The target is methylated-DNA--[protein]-cysteine S-methyltransferase.

Target sequence: MKTQSPKSFTERVHEIVAQIPKGEVLTYKQVAIMAGKPQAARAVGMIMSKNRSPKIPCHRVIRTDGKMGGYAMGGIERKKQILKEEGYEAL

Starting nanobody, numbered sequentially along the chain: EVQLVESGGGLVQPGRSLTLSCAASGFVSSSDIMGWYRQAPGKQRELVAAIVNPVPFYADSVKGRFTISRDNAKNSIYLQMNSLRPEDTALYYCALWRERRTGGRSYVVDYWGQGTQVTVSS

Predicted starting complex, target first:
């Protein structure tokens, strides 16, 4: 009985991002707050940049100012296009 | 400059339901996060549920039993608590985090309510 650890911050971030519906976004800061570390927006960005799972819609996480931020799977223009196809109206 | 007022707490039997309400006075942006924390005796305050309209988040211990919702017109959030258990007994606090706040504090809720007691008798 040694593997019953509390969820890690990374696990909580993945769970939150997995719950973002098509057509919606959260900011890196909002994800950090919901995951329990309000100051950790940069760490959320790092977690998203390392994500390779298709189950985690990291393209739905954007900057607080509404700009896209980076996107490891094809850059900002690809991220914008995916969000547009999902029904998100970008600024 | 925001005041949060909870209501709806009470004493209920296990398996029953209860709805908590939290009304905010003052300005709340749609990008701000609102949510519920709880604190059982002798334990630290823990996040129960949060919502950034329309995206909800739930702690594992309540997922499937509790539902958070937000009514922007009334500047209010609600927590529907079903299938209550004795371990849900706690003081429940409404909380608000400003999305655009600058600051150096790492776990700072910007505003807290006074709390409403939920007691589930065993």
């Amino acid at each position: 009985m040694k593997t019953q650890s509390p969820k890690s911050f990374t696990e909580r971030v993945h769970e939150i991002v997995a719950q973002i519906p098509k057509g919606e976004v959260l900011t890196y800061k909002q994800v950090a707050i919901m995951a329990g570390k309000p100051q950790a927006a940069r760490a959320v960005g790092m977690i998203m940049s390392k994500n390779r799972s298709p189950k985690i819609p990291c393209h739905r996480v954007i900057r607080t100012d509404g700009k896209m931020g980076g996107y490891a799977m094809g850059g900002i223009e690809r991220k914008k296009q995916i969000l547009k196809e999902e029904g998100y109206e970008a600024l | 400059e925001v005041q949060l007022v909870e209501s709806g707490g009470g004493l209920v039997q296990p398996g029953r339901s209860l709805t908590l309400s939290c009304a905010a006075s003052g300005f709340v942006s749609s990008s701000d996060i609102m949510g519920w924390y709880r604190q059982a005796p002798g334990k630290q305050r823990e996040l129960v549920a949060a919502i950034v309209n329309p995206v909800p988040f739930y702690a594992d211990s309540v997922k499937g039993r509790f539902t958070i919702s937000r009514d922007n017109a009334k500047n209010s959030i609600y927590l529907q608590m079903n299938s209550l258990r004795p371990e849900d007994t706690a003081l429940y606090y409404c909380a608000l985090w400003r999305e655009r706040r600058t600051g150096g504090r790492s776990y700072v809720v910007d505003y807290w309510g006074q709390g409403t007691q939920v007691t589930v008798s065993s």

All structures and outcomes here are computed predictions rather than measurements, and real binding may differ.

The first mutant is Ile33→Tyr/Tyr107→His, in the binder's CDR1 and CDR3. The starting design, our initial reference, cannot be placed reliably on the target, so neither old residue has assignable contacts. The mutant's predicted affinity is lower than the reference's. It has no dependable pose either, leaving the drop unexplained, and both mutations are discarded.

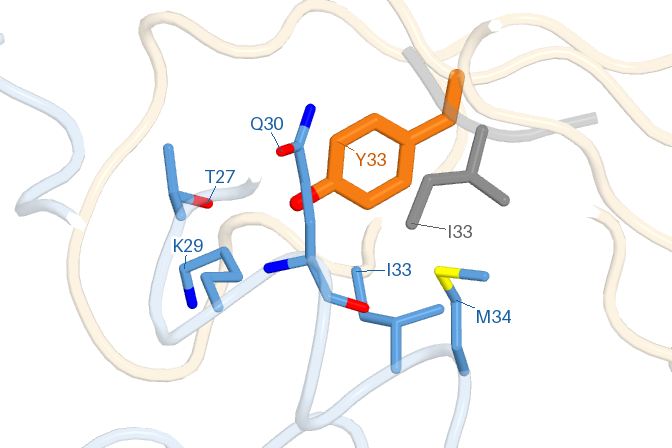
Binder Ile33→Tyr, with the old side chain gray, the new one orange, and target Thr27, Lys29, Gln30, Ile33 and Met34 blue. In every panel, a dashed line is a polar contact in that particular model; the text follows the consensus of the predictions, so the two can differ.

Pro54→Ser/Tyr107→Trp changes CDR2 and CDR3 of the same unplaced reference. Here the pair raises predicted binding and is carried forward. A defined pose appears, with binder Ser54 hydrogen-bonding to target Glu24 and binder Trp107 lying against the target's Pro38 and Gln39, all three in loops. A hydroxyl suits a carboxylate, and an indole offers proline a broad face, but this mutant cannot separate their contributions.

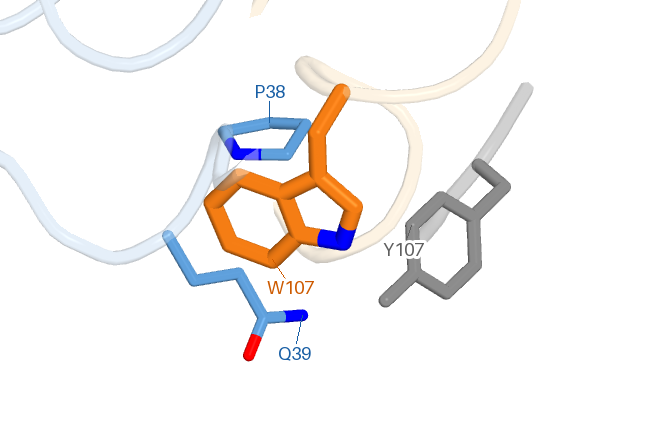
Binder Tyr107→Trp beside target Pro38 and Gln39, with the old binder superimposed on the new pose.

Trp97→Val/Arg101→Gln alters CDR3, where Trp97 rests on target Ile33 and Arg101 grazes target Lys29. For this pair, predicted binding is lower, and the reference stands. The binder no longer settles into a reliable pose. Reduced hydrophobic cover of target Ile33 may contribute, although either mutation could be responsible.

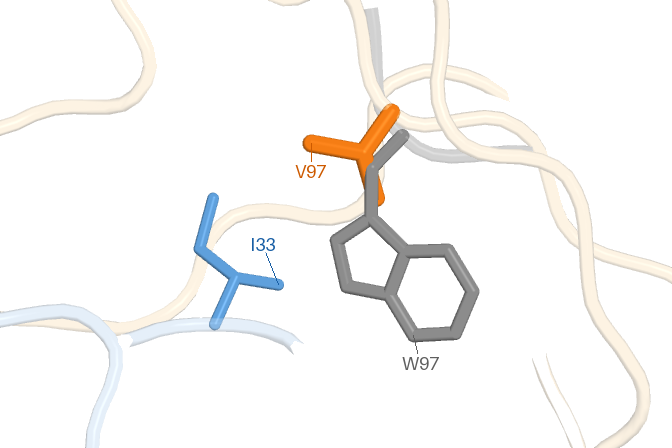
Binder Trp97→Val beside target Ile33.

Ser54→Asn puts an amide in place of the binder hydroxyl that bonds to target Glu24. In silico, affinity declines relative to the reference, so serine stays. Asn54 only brushes the glutamate, and binder Val52 loses its packing against target Gln30. Asparagine may therefore disturb how the neighbouring stretch of CDR2 sits.

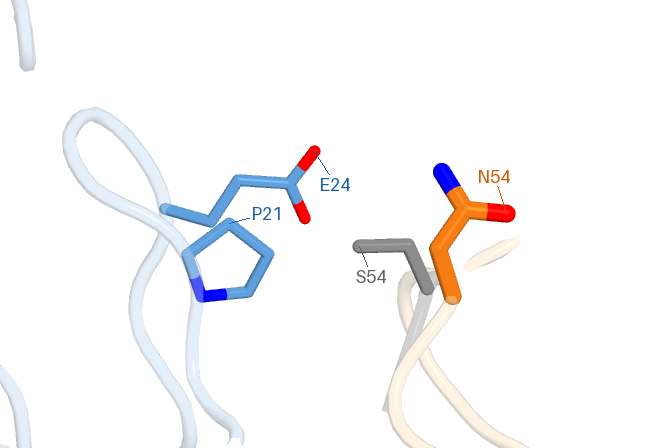
Binder Ser54→Asn with target Pro21 and Glu24.

Val55→Ile/Trp107→Glu replaces a CDR2 valine nestled among target Gln19, Ile20 and Leu26, along with the tryptophan on target Pro38 and Gln39. Predicted affinity is similar to that of the reference, which is retained. Binder Ile55 now meets target Pro21, and binder Glu107 makes a backbone hydrogen bond to target Gln39. Elsewhere, binder Glu99 gains packing on target Thr64, while Ser54 loses its bond to target Glu24. These gains and losses plausibly cancel.

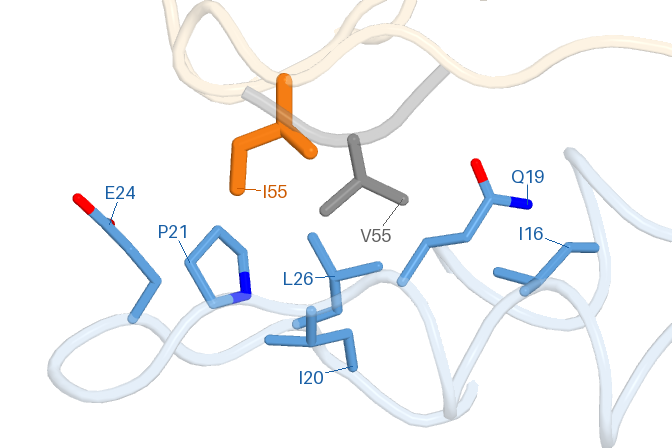
Binder Val55→Ile among target Ile16, Gln19, Ile20, Pro21, Glu24 and Leu26.

Ala50→Met/Ile51→Tyr enlarges adjacent CDR2 residues, each in marginal contact with target Met34. Here the mutations lower predicted binding sharply and are dropped. No credible pose remains. The added bulk may crowd the target helix or distort the base of CDR2, and neither mutation can be singled out.

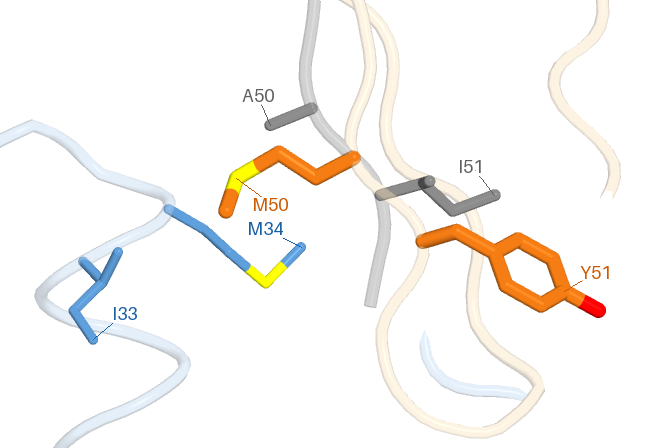
Binder Ala50→Met/Ile51→Tyr near target Ile33 and Met34.

Phe57→Ser removes a CDR2 ring that lies against Arg12, Ile16 and Met34 on the target's helices. For Phe57→Ser, predicted binding is higher, and this becomes the reference. Ser57 still touches target Ile16 and Met34 and adds a hydrogen bond to the latter's backbone. A small hydroxyl-bearing residue that reaches the main chain apparently suits this spot better than a large ring.

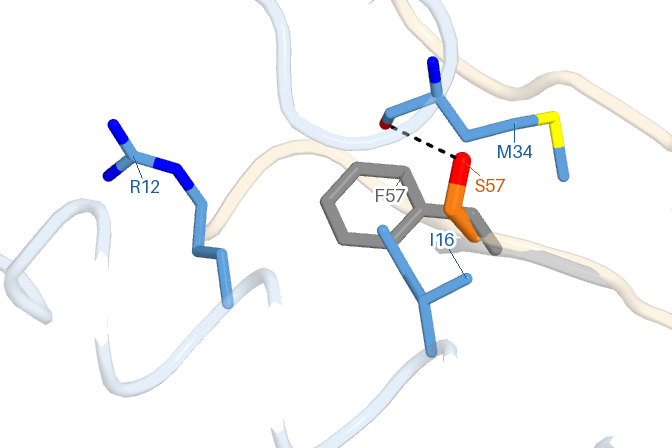
Binder Phe57→Ser with target Arg12, Ile16 and Met34.

Gly104→Ser adds a side chain at a CDR3 position that has no persistent contact with the target. In silico, affinity is on par with the reference. Serine finds no lasting partner either, which probably explains the indifference, and glycine is kept.

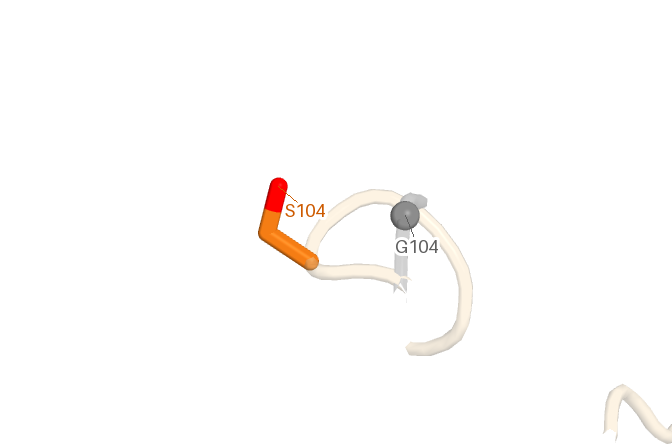
Binder Gly104→Ser, with no target residue near enough to draw.

Ser54→Gln/Trp97→Tyr changes both the binder's hydrogen-bond donor to target Glu24 and its ring on target Ile33. This mutant's predicted affinity is similar, and the reference is unchanged. Tyr97 takes over the packing on that isoleucine, as an aromatic residue reasonably would. Gln54 hardly reaches the glutamate, but binder Asn53 gains contact with target Leu26, perhaps in compensation.

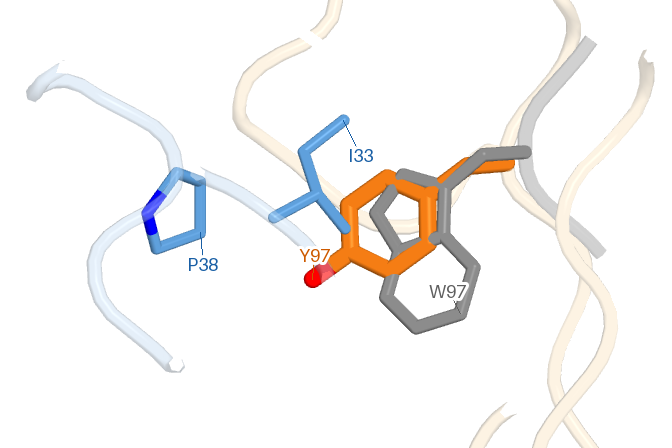
Binder Trp97→Tyr with target Ile33 and Pro38.

Trp97→Glu exchanges the same CDR3 ring on target Ile33 for an acidic side chain. Here the mutation greatly lowers predicted binding, so tryptophan remains. Glu97 scarcely touches the isoleucine, and binder Ala50, Val55 and Pro56 lose their packing on target Met34, Ile16 and Gln19, respectively. A carboxylate is a poor partner for an aliphatic surface, and the mismatch seems to loosen CDR2 as well.

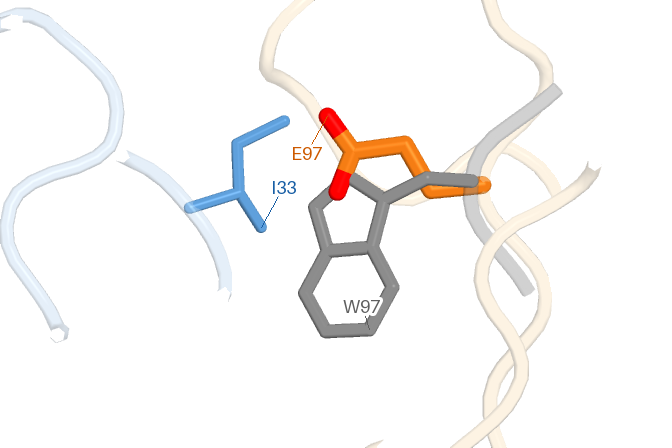
Binder Trp97→Glu beside target Ile33.

Ile33→Ser/Ser106→Gln involves CDR1 and CDR3. The binder's Ile33 sits against the target's helical Gln30, Ile33 and Met34, while binder Ser106 hydrogen-bonds to target Lys29. For this pair, predicted binding is far lower, and neither mutation is kept. The binder can no longer be positioned with confidence. Losing a hydrophobic residue against the helix is a likely cause, but the longer side chain at 106 may also matter.

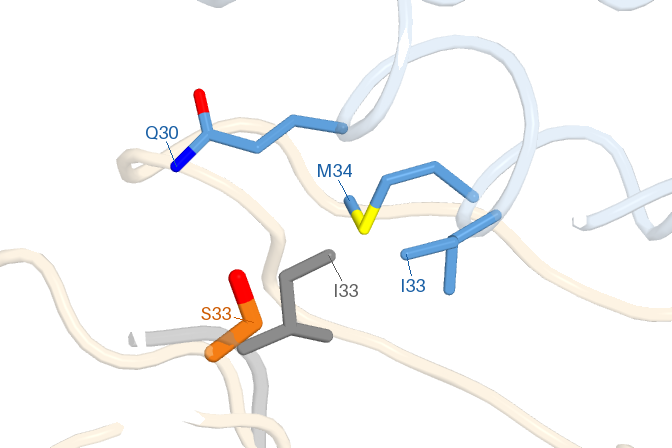
Binder Ile33→Ser with target Gln30, Ile33 and Met34, the mutant superimposed on the earlier design's pose.

Ser54→Pro restores the starting residue at the binder position that bonds to target Glu24. In silico, affinity declines relative to the reference, which keeps its serine. Pro54 leans on target Pro21, and binder Asn53 loses its hydrogen bond to the backbone of target Val25. Proline donates no hydrogen bond and constrains the main chain, so it probably hinders the loop's fit. This suggests that serine contributed to the earlier gain from Pro54→Ser/Tyr107→Trp.

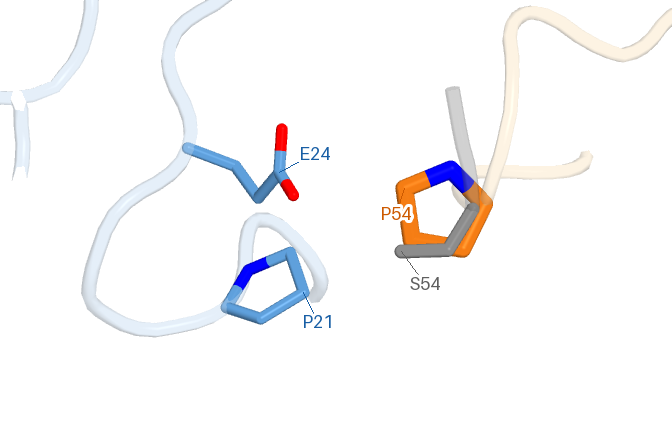
Binder Ser54→Pro with target Pro21 and Glu24.

Trp97→Ile swaps the binder's indole on target Ile33 for a branched aliphatic group. The mutant's predicted affinity is about that of the reference, and tryptophan is retained. Ile97 preserves the packing, though binder Val55 slips off target Ile16. Read alongside tyrosine and glutamate, this implies that adequate nonpolar surface matters more here than aromaticity.

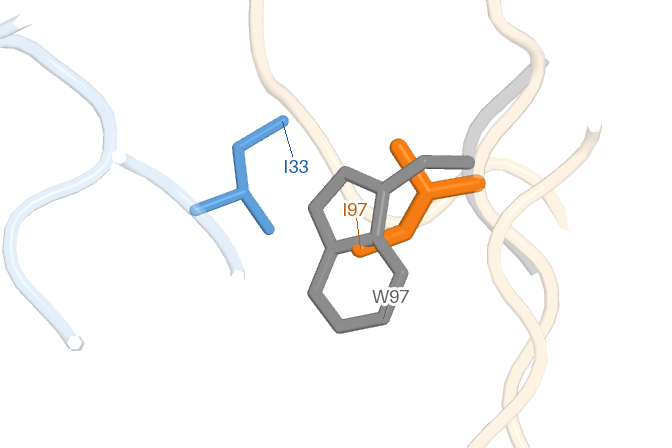
Binder Trp97→Ile beside target Ile33.

Val55→Phe enlarges the CDR2 residue seated among target Ile16, Gln19, Ile20 and Leu26. Here the mutation lowers predicted binding steeply, and valine stays. There is no trustworthy pose to inspect, but a size limit seems likely. Isoleucine was tolerated in a double mutant, with shifted contacts, whereas a rigid phenyl ring may simply not fit.

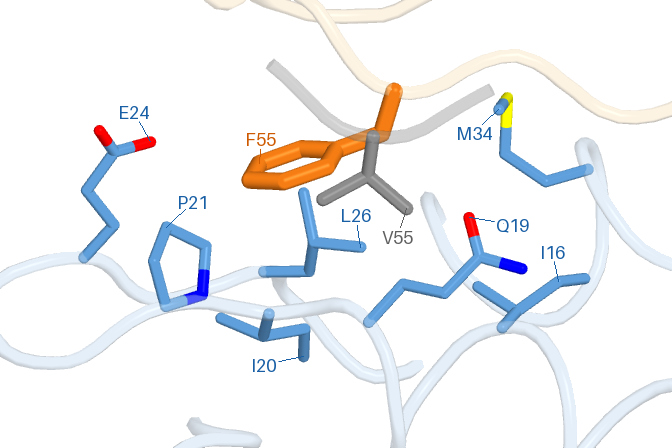
Binder Val55→Phe among target Ile16, Gln19, Ile20, Pro21, Glu24, Leu26 and Met34.

Ser54→Tyr substitutes a phenol for the small binder side chain bonded to target Glu24. For Ser54→Tyr, predicted binding is steady, and the reference holds. Tyr54 packs against the glutamate, and binder Asn53 again picks up target Leu26. The serine's hydrogen bond thus appears dispensable when other contacts make up for it.

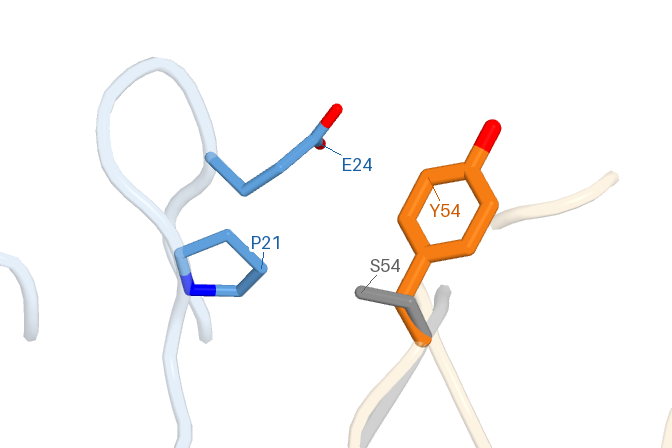
Binder Ser54→Tyr with target Pro21 and Glu24.

Ile33→Leu moves the branch point of the CDR1 side chain that touches target Gln30, Ile33 and Met34. In silico, affinity improves over the reference, and leucine is adopted. It packs against target Ile33 and Met34, while binder Ser54 and Ser106 gain backbone hydrogen bonds to target Glu24 and Lys29, respectively. Binder Ala50, Val55 and Pro56 give up packing on target Met34, Ile16 and Gln19. Leucine may let the nanobody reseat, trading some packing for better hydrogen bonding.

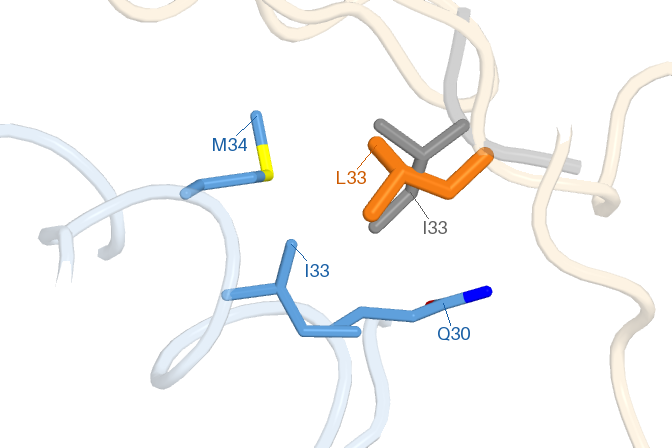
Binder Ile33→Leu with target Gln30, Ile33 and Met34.

The best design overall carries Ile33→Leu/Pro54→Ser/Phe57→Ser/Tyr107→Trp. It is predicted to bind far better than the start, with moderate confidence in its interface.

Final sequence: EVQLVESGGGLVQPGRSLTLSCAASGFVSSSDLMGWYRQAPGKQRELVAAIVNSVPSYADSVKGRFTISRDNAKNSIYLQMNSLRPEDTALYYCALWRERRTGGRSWVVDYWGQGTQVTVSS

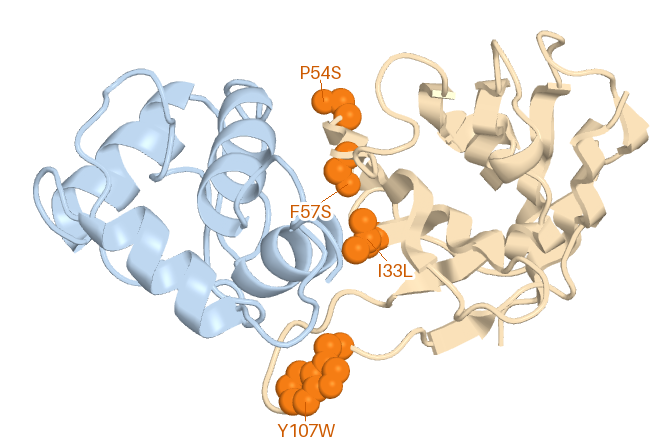
The whole final complex, with the target pale blue, the binder pale orange and the side chains that differ from the start as orange spheres.

The predictions favor a binder that covers the target's helical Ile33 and Met34 with nonpolar side chains: leucine at binder position 33, valine at 52, and tryptophan at 97, where isoleucine and probably tyrosine also serve. They also favor a compact hydrophobic residue at binder 55, against target Gln19, Ile20 and Leu26. Binder Trp107 covers target Pro38 and Gln39, though its contribution is never isolated.

Around this packing, the preferred contacts are polar. Binder Ser57 and Asn53 bond to the backbone of target Met34 and Val25, and binder Ser54 engages target Glu24, with tyrosine a comparable alternative. In the modelled complex, framework Asp60 and Lys63 form salt bridges with target Arg12 and Glu15, although neither is varied and Lys63 also lies near the like charge of target Lys7.

On the binder, the predictions argue against glutamate at 97, phenylalanine at 55 or 57, and proline or asparagine at 54. Added bulk at 50 and 51, and serine or tyrosine at 33, also look unfavorable, though that evidence comes only from double mutants.